A phenylalanine on a helix is the landmark of this site on the DUF4911 domain-containing protein from Syntrophales. Just past it, the helix gives way to a loop bearing a tyrosine and a glutamate. The binder is an antibody Fv.

Target sequence: MIKKWFKLKRNHIAPVQFIVEGYEGMATVSTIDSHSAIIQICIMPDFVQEIVCVMESLKNKYFLEEIKYY

Starting Fv: VH: QVQLQESGPGLVKPSQTLSLTCTVSGYSSTSMGAVNWIRQHPGKGLEWIGYIQPSGSTNYNPSLKSRVTISRDTSKNQFSLKLSSVTAADTAVYYCARLDVLLPYWGQGTLVTVSS VL: DVVMTQSPLSLPVTLGQPASISCRSSQSLLSSNGLIWLEWFQQRPGQSPRLLIYGASYRHSGVPDRFSGSGSGTDFTLKISRVEAEDVGVYYCYQRLQLPRTFGQGTKLEIK

The two are predicted to dock like this:
């Protein structure tokens, strides 16, 4: 599993979850901190490039900012 | 932009196998969503036939499972629907579709009539 | 199988008036992560279906705000606040939580 973290707006968490998790078997979305709106994307290794392309396509509409998270 | 197009014979005789092709074109990231087959009987609603995931894994509607095969030709970005032993009850408009929220695109549909 | 039951099946509406379509699922459409996997599709005459609402209440890109969705668990509603001529067609609820995927019977909206 490959992990990536994003900050976004709270009201965009659910839309992003539906979009990403709608690709069955590729990735899952977990909310790390709902107050500061940080999500974790767990990506199956075979689909990293595809999910990265999805996240890039969503970046401007959902104000996604990739962050480092421990 | 993703586009889907169904093709195949519009007339099939009873007891034969209905065979349709879905050609997916456009956007370079289009290979990751499942391709669904859905049909619509004359004057009736939509029925999900099944799908094939990017992994090649398939799932079929139990009502059709013994007669249906969905497959993928990865070299041509084409998807196949085969429905064996057809009857007049299989007359419908057949759609291939992506049903992901980001890319919810349907083909234009193709009418298949089962008649002698 | 999750049975999706729509009412009414035929909905004649006067232009400019509200419309409401009900969908009931035989099982909950709420997943363990709190998402509701209920969608609404519109099929205009002679066209392929298109997505209107996902997640019971989220409008797909480009869908006018006169369309709204609501509901939870097993009871869902699609509303059109002011019906326009272009809204004529058949509306389907759809679930994607369980396999097989299933649609409601459809509701035919007509202008009277």
């Amino acid at each position: 599993m490959i992990k990536k973290w994003f900050k976004l707006k709270r009201n965009h968490i659910a839309p992003v979850q539906f979009i990403v998790e709608g690709y069955e078997g590729m990735a899952t979305v977990s909310t790390i901190d709902s107050h500061s709106a940080i999500i974790q994307i767990c990506i199956m290794p075979d689909f990293v490039q595809e999910i990265v392309c999805v996240m890039e396509s969503l970046k401007n509409k959902y104000f996604l900012e990739e962050i480092k998270y421990y | 932009q993703v586009q889907l197009q169904e093709s195949g014979p519009g007339l099939v005789k009873p007891s034969q196998t209905l065979s349709l092709t879905c050609t997916v074109s456009g956007y370079s990231s289009t290979s990751m969503g499942a391709v669904n087959w859905i049909r619509q009987h004359p004057g009736k609603g939509l029925e999900w036939i099944g799908y094939i995931q990017p992994s090649g894994s398939t799932n079929y509607n139990p009502s059709l499972k013994s007669r249906v095969t969905i497959s993928r030709d990865t070299s041509k970005n084409q998807f196949s629907l085969k429905l064996s032993s057809v009857t007049a009850a299989d007359t419908a408009v057949y759609y291939c579709a992506r049903l992901d929220v980001l890319l919810p695109y349907w083909g234009q549909g193709t009418l298949v009539t089962v008649s002698s | 199988d999750v049975v999706m039951t729509q009412s009414p099946l035929s909905l004649p509406v006067t232009l400019g008036q509200p419309a409401s379509i009900s969908c009931r699922s035989s099982q909950s459409l709420l997943s363990s992560n709190g998402l509701i996997w209920l969608e609404w599709f519109q099929q205009r005459p002679g066209q392929s279906p298109r997505l209107l609402i996902y997640g019971a209440s989220y409008r797909h890109s480009g869908v006018p705000d006169r369309f709204s969705g609501s509901g939870s668990g097993t009871d869902f509603t699609l509303k059109i606040s002011r019906v326009e001529a272009e809204d004529v067609g058949v509306y389907y609820c759809y679930q994607r939580l369980q396999l097989p995927r299933t649609f409601g019977q459809g509701t035919k909206l007509e202008i009277k």

All structures and binding outcomes here are computational predictions, not measurements, and only experiments could confirm them. Numbering is sequential along each chain. Binder residues are marked HC (heavy chain) or LC (light chain), and unmarked residues belong to the target.

At the start, the LC surrounds Phe18 and reaches Glu21, the HC covers Ile19, Tyr23 and Met26, and both meet Glu24. Each mutant is built on and compared with the incumbent, the best design so far.

## Mutant 1: HC 33

HC p.Gly33Tyr puts a large ring in CDR-H1, where the glycine only grazes Tyr23 and Met26. The mutant ranks worse. The ring packs against Tyr23, but HC Asp100 loses that residue, HC Met32 leaves Val54, and LC Arg96 drops its hydrogen bond to the Gly22 backbone. The added bulk probably displaces its neighbors.

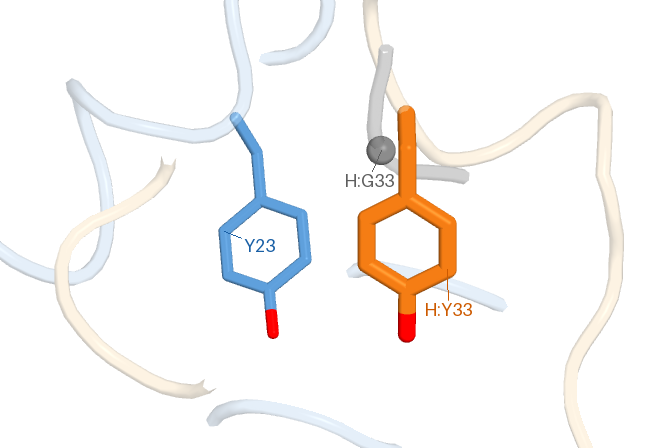
HC p.Gly33Tyr beside Tyr23, with the old side chain in gray, the new in orange and target residues in blue. The close-ups each come from a single predicted structure, whose polar contacts are dashed; the text goes by what most predictions agree on, which may be fewer bonds.

## Mutant 2: HC 100

In CDR-H3, HC Asp100 rests against Tyr23, and HC p.Asp100Asn removes its charge. Computed binding goes up, making this the incumbent.

The asparagine hydrogen-bonds to the backbone of Ile19 and Gly22 and packs on Gly22 and Tyr23. Unlike aspartate, an amide can donate to the carbonyls exposed at a helix end, which likely explains the gain. HC Ser31 also picks up Tyr23 and Glu50, while HC Met32 loses its packing on Tyr23 and Val54, and LC Arg96 its bond to Gly22.

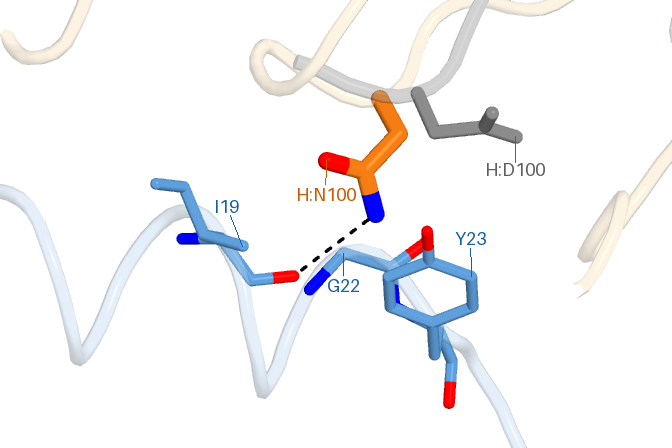
HC p.Asp100Asn with Ile19, Gly22 and Tyr23.

## Mutant 3: LC 58

LC p.Tyr58Phe removes the hydroxyl from a CDR-L2 ring lying across Ala14, Pro15 and Phe18. The modelled interface improves, and the mutation is carried forward. Phenylalanine covers the same nonpolar patch, so the contacts do not explain the difference.

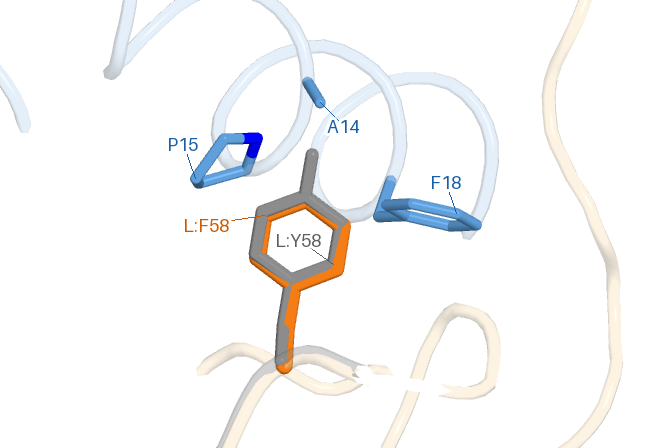
LC p.Tyr58Phe with Ala14, Pro15 and Phe18.

## Mutant 4: HC 31 and LC 54

HC p.Ser31Asn/LC p.Tyr54Phe alters a CDR-H1 serine with a backbone hydrogen bond to Tyr23 and a framework tyrosine that packs on Phe18. The pair is predicted to bind much more weakly. LC Phe54 still meets Phe18, but HC Asn31 hardly reaches Tyr23, and HC Gln53 comes off Glu24. The lost hydrogen bond is a suspect, although either mutation could be responsible.

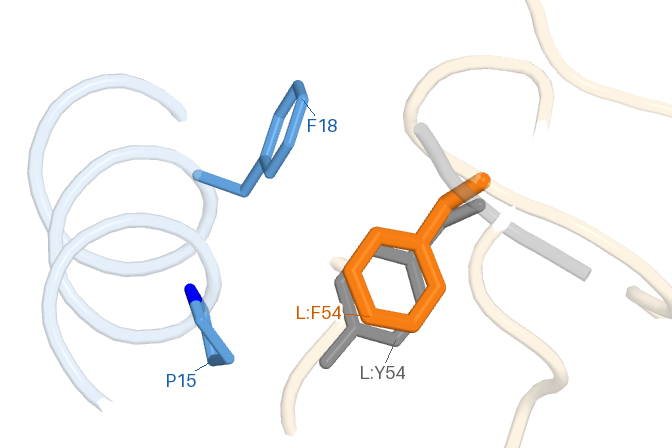
LC p.Tyr54Phe with Pro15 and Phe18.

## Mutant 5: HC 31

HC p.Ser31Gly changes only the serine that bonds to Tyr23. The result is a predicted loss. Glycine makes just glancing contact with Tyr23 and Glu50, and the hydrogen bond disappears. As it also vanishes in the asparagine-bearing mutant, serine's size may be what positions the loop for it.

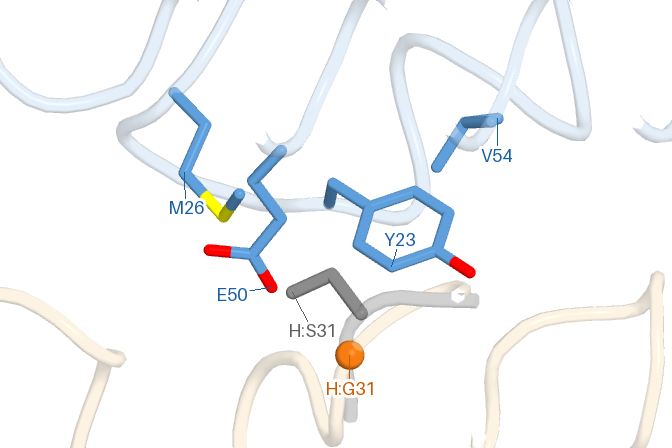
HC p.Ser31Gly with Tyr23, Met26, Glu50 and Val54.

## Mutant 6: HC 32

By now HC Met32 only brushes Tyr23, and HC p.Met32Glu makes this CDR-H1 position acidic. Computed binding drops sharply. The glutamate lies against Glu50, where like charges probably repel. Hydrogen bonds from HC Arg98 to Tyr23 and from HC Asn100 to Ile19 break, and HC Gln53 leaves Glu24. A new bond from HC Tyr51 to Glu24 and packing of HC Leu102 on Tyr23 do not compensate.

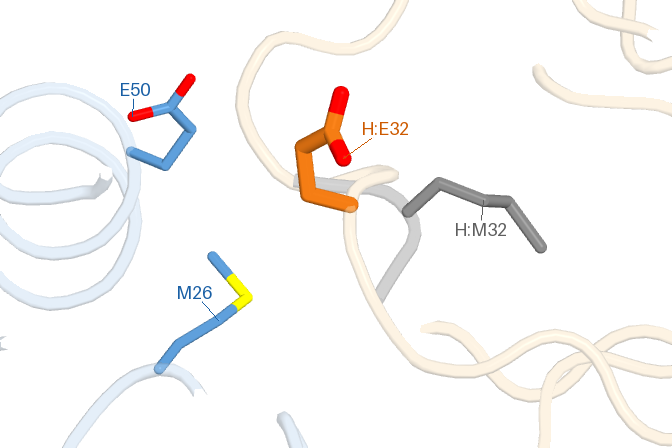
HC p.Met32Glu with Met26 and Glu50.

## Mutant 7: HC 54

HC p.Pro54Ile replaces the CDR-H2 proline that sits against Met26 and Phe47. The modelled interface deteriorates. Isoleucine keeps both partners, but HC Gln53 next door loses Glu24. Proline may contribute by fixing the loop's shape as well as by being nonpolar.

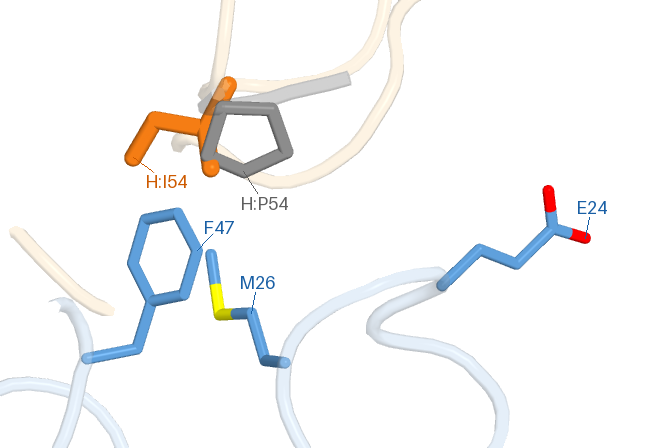
HC p.Pro54Ile with Glu24, Met26 and Phe47.

## Mutant 8: LC 55

LC p.Gly55Ala adds a methyl group in CDR-L2, where the glycine is just within reach of Phe18. This mutant ranks far worse.

Alanine packs on Phe18, as does LC Glu39, while LC Tyr54 gains Pro15 and HC Tyr51 bonds to Glu24. However, LC Phe58 loses Phe18 and HC Ser55 loses Phe47. Even a methyl seems enough to change how the target's ring is seated.

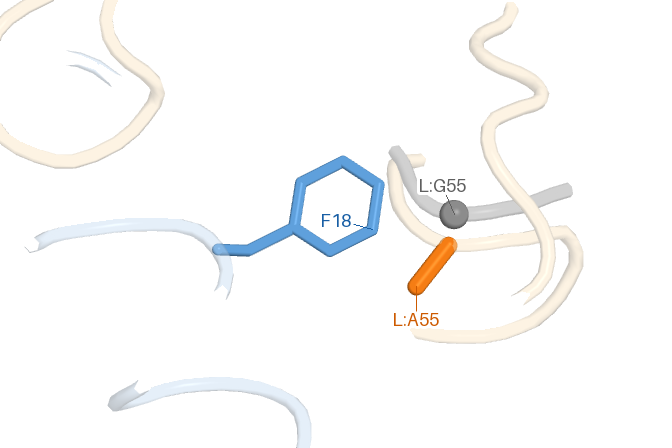
LC p.Gly55Ala beside Phe18.

## Mutant 9: LC 54

LC p.Tyr54Met trades the framework ring against Phe18 for a flexible chain. The predicted loss is large, and no reliable binding pose emerges, so new contacts cannot be assigned. A flat aromatic wall may be needed here, though the poor result of the phenylalanine-bearing pair suggests that a ring alone might not suffice.

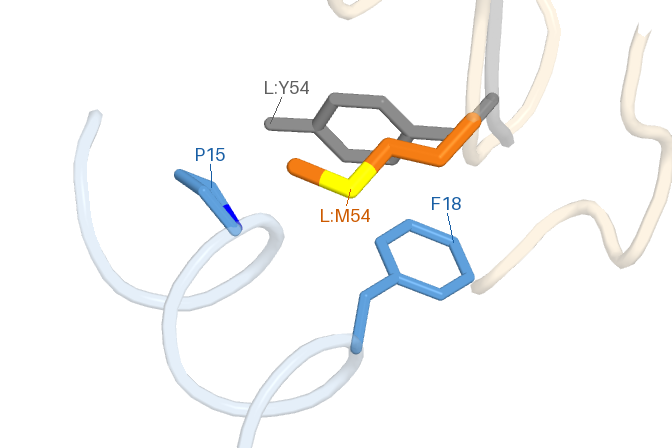
LC p.Tyr54Met with Pro15 and Phe18.

## Mutant 10: HC 98 and LC 55

HC p.Arg98Lys/LC p.Gly55Leu changes the CDR-H3 arginine that hydrogen-bonds to Tyr23, along with the glycine bordering Phe18. The mutant ranks far worse, and its placement on the target is uncertain. Given the alanine result, crowding by leucine is plausible. The effect of lysine cannot be separated out.

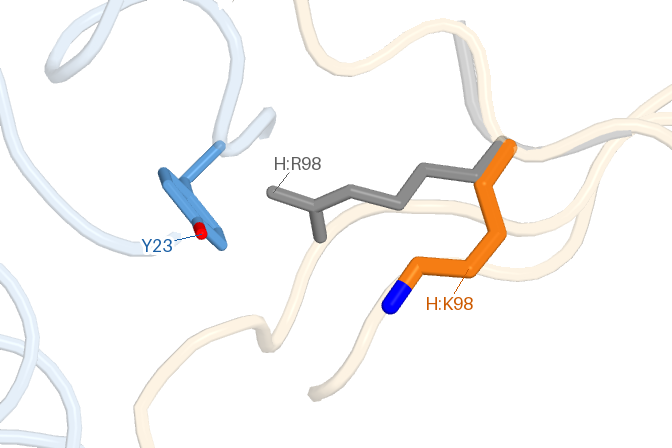
HC p.Arg98Lys near Tyr23, with the mutant laid onto the incumbent's pose.

## Mutant 11: LC 36

LC p.Ile36Trp enlarges a CDR-L1 residue that has only marginal contact with Phe18. Computed binding falls steeply. Tryptophan engages Phe18 no better, and the contacts offer no explanation. It may disturb the loop between LC Leu35 and LC Trp37, both of which pack on the target.

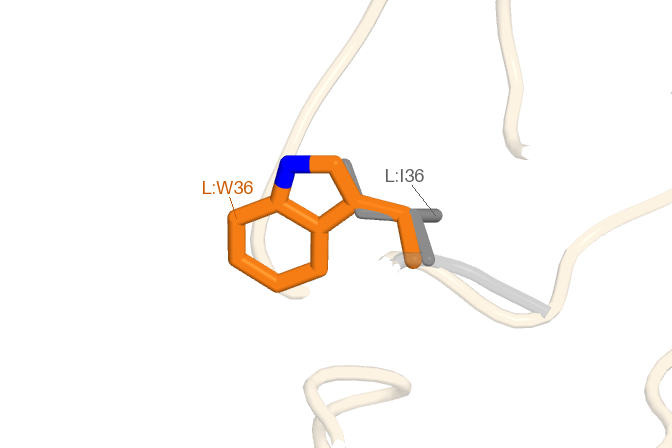
LC p.Ile36Trp, with no target residue close enough to be drawn.

## Mutant 12: LC 37

LC Trp37 in CDR-L1 spans Phe18 and Glu21, and LC p.Trp37Tyr gives it a smaller ring. The mutant is predicted to bind more weakly.

Tyrosine keeps both contacts and adds a hydrogen bond to Glu21, while HC Gln53 swaps packing on Glu24 for a hydrogen bond. Yet HC Tyr51 leaves Glu24 and HC Pro54 leaves Phe47. The broader indole may hold the whole Fv at a more favorable angle.

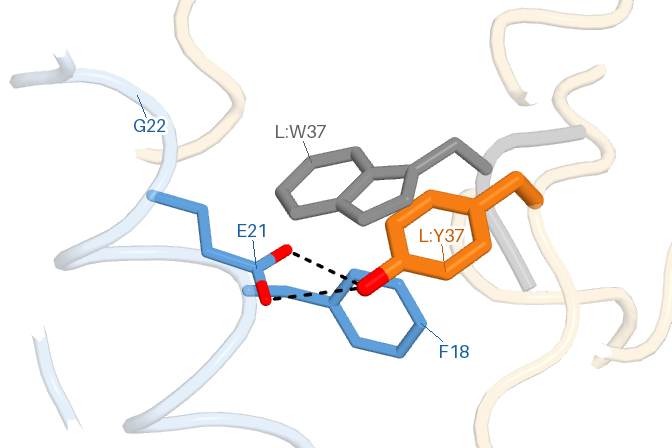
LC p.Trp37Tyr with Phe18, Glu21 and Gly22.

## Mutant 13: LC 33 and LC 55

LC p.Asn33Gly/p.Gly55Asn removes a CDR-L1 amide that hydrogen-bonds to Glu21 and puts one on the glycine next to Phe18. The modelled interface deteriorates badly, leaving no trustworthy pose. Losing the Glu21 partner, crowding Phe18, or both could account for it.

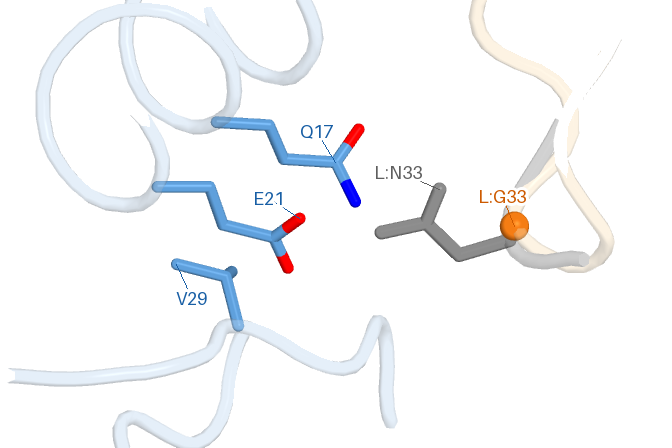
LC p.Asn33Gly near Gln17, Glu21 and Val29, with the mutant laid onto the incumbent's pose.

## Mutant 14: HC 53 and LC 33

HC p.Gln53Glu/LC p.Asn33Lys puts charges on the CDR-H2 glutamine that packs on Glu24 and the asparagine that bonds to Glu21. This is a predicted gain, and both mutations enter the incumbent.

LC Lys33 forms a salt bridge with Glu21 and extends to a target strand, packing on Val29 and hydrogen-bonding to its backbone. HC Glu53 still lies against Glu24 despite the like charge. Lysine's charge and reach offer the readier explanation, but neither mutation is tested alone.

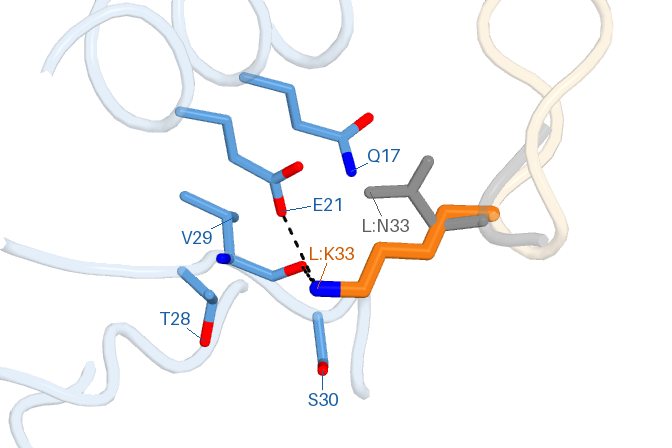
LC p.Asn33Lys with Gln17, Glu21, Thr28, Val29 and Ser30.

## Mutant 15: HC 51

HC p.Tyr51Arg offers Glu24 a positive charge in place of the CDR-H2 ring that leans on it. Computed binding goes down. A salt bridge does form, but HC Glu53 loses Glu24, and HC Ser31 gives up its bond to Tyr23 and its packing on Glu50. With LC Arg101 already pairing with Glu24, another arginine may add too little to offset the disruption.

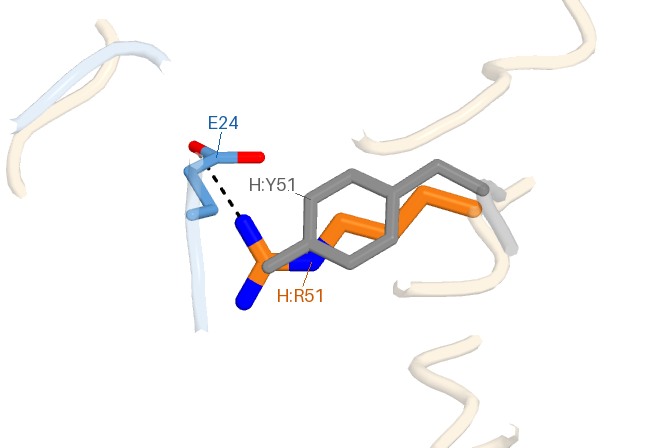
HC p.Tyr51Arg beside Glu24.

## Mutant 16: LC 55

LC p.Gly55Val places a branched side chain on the glycine at the edge of Phe18. Much weaker binding is predicted, and the complex cannot be modelled with confidence. Every replacement tried here fares badly, alone or paired, which suggests either no room for a side chain or a backbone shape that needs glycine.

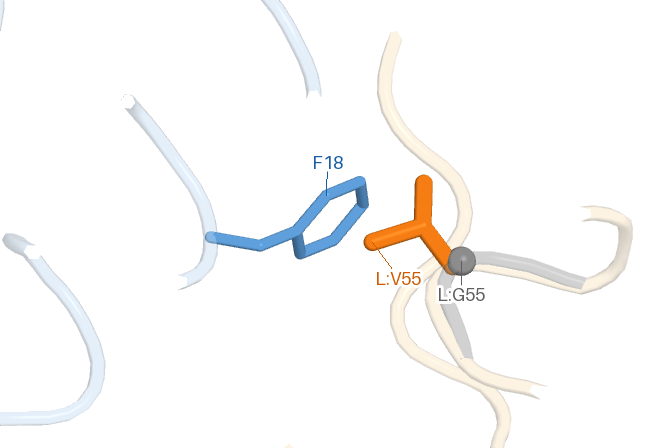
LC p.Gly55Val near Phe18, with the mutant laid onto the incumbent's pose.

## Mutant 17: LC 58

LC p.Phe58Tyr restores the hydroxyl to the ring covering Ala14, Pro15 and Phe18. Computed binding is essentially unchanged, and the incumbent keeps phenylalanine. The contacts stay the same too. The earlier advantage of phenylalanine therefore looks dependent on context, or less firm than it seemed.

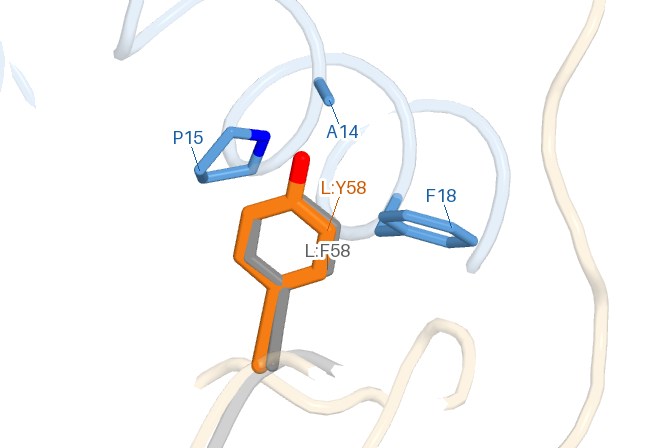
LC p.Phe58Tyr with Ala14, Pro15 and Phe18.

## Mutant 18: HC 101

HC p.Val101Ala trims the CDR-H3 valine that packs on Phe18 and Ile19. A large predicted loss follows. Alanine no longer reaches Phe18 and scarcely meets Ile19. HC Ala34 gains Glu24, but HC Ser31 loses its Tyr23 bond and Glu50 packing. Valine probably fills a central nonpolar space that steadies the surrounding contacts.

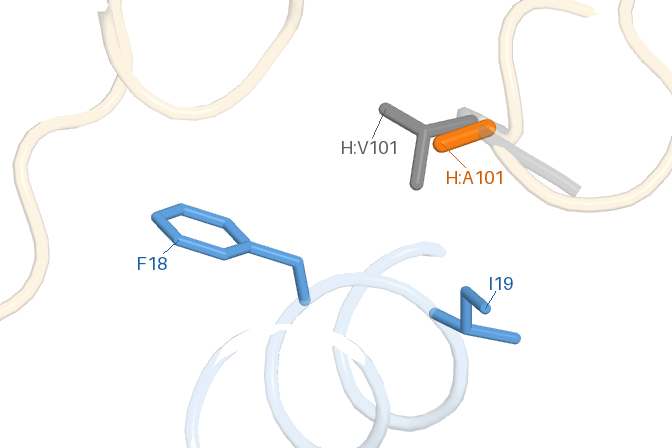
HC p.Val101Ala with Phe18 and Ile19.

## The resulting design

The best design is mutant 14, which carries HC p.Gln53Glu/p.Asp100Asn and LC p.Asn33Lys/p.Tyr58Phe. It ranks far better than the starting Fv, and its interface is predicted with confidence.

Final Fv: VH: QVQLQESGPGLVKPSQTLSLTCTVSGYSSTSMGAVNWIRQHPGKGLEWIGYIEPSGSTNYNPSLKSRVTISRDTSKNQFSLKLSSVTAADTAVYYCARLNVLLPYWGQGTLVTVSS VL: DVVMTQSPLSLPVTLGQPASISCRSSQSLLSSKGLIWLEWFQQRPGQSPRLLIYGASFRHSGVPDRFSGSGSGTDFTLKISRVEAEDVGVYYCYQRLQLPRTFGQGTKLEIK

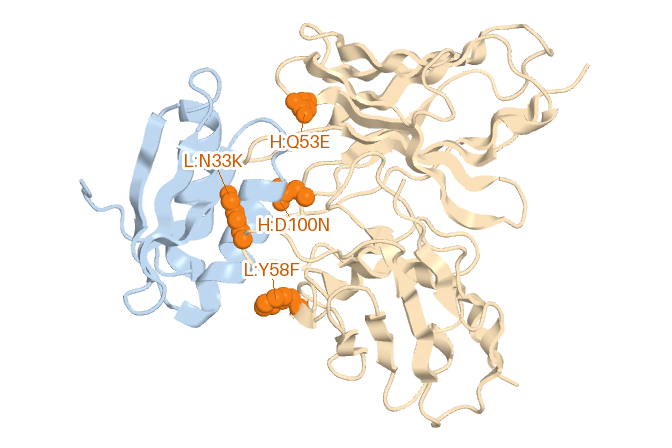
The whole final complex, with the target in pale blue, the binder in pale orange and side chains that differ from the start as orange spheres.

## What the target wants

The predictions favor a close-fitting, largely aromatic enclosure for Phe18: tryptophan at LC 37, tyrosine at LC 54, phenylalanine or tyrosine at LC 58, and glycine at LC 55. HC Val101 supplies needed bulk against Phe18 and Ile19, flanked by the untested LC Leu35 and HC Leu102.

At the helix end, they favor a neutral hydrogen-bond donor, HC Asn100, with HC Ser31 and HC Arg98 bonding to Tyr23. The acidic residues are met by LC cations: LC Lys33 (gained together with HC Glu53) for Glu21, and LC Arg96 and LC Arg101 for Glu24. In CDR-H2, tyrosine is preferred at HC 51 and proline at HC 54.

The predictions argue against any side chain at LC 55, large rings at HC 33 or LC 36, an acid at HC 32 facing Glu50, and shrinking HC Val101 or LC Trp37. A new hydrogen bond or salt bridge does not by itself bring a predicted gain, since several mutants make one while losing established contacts elsewhere.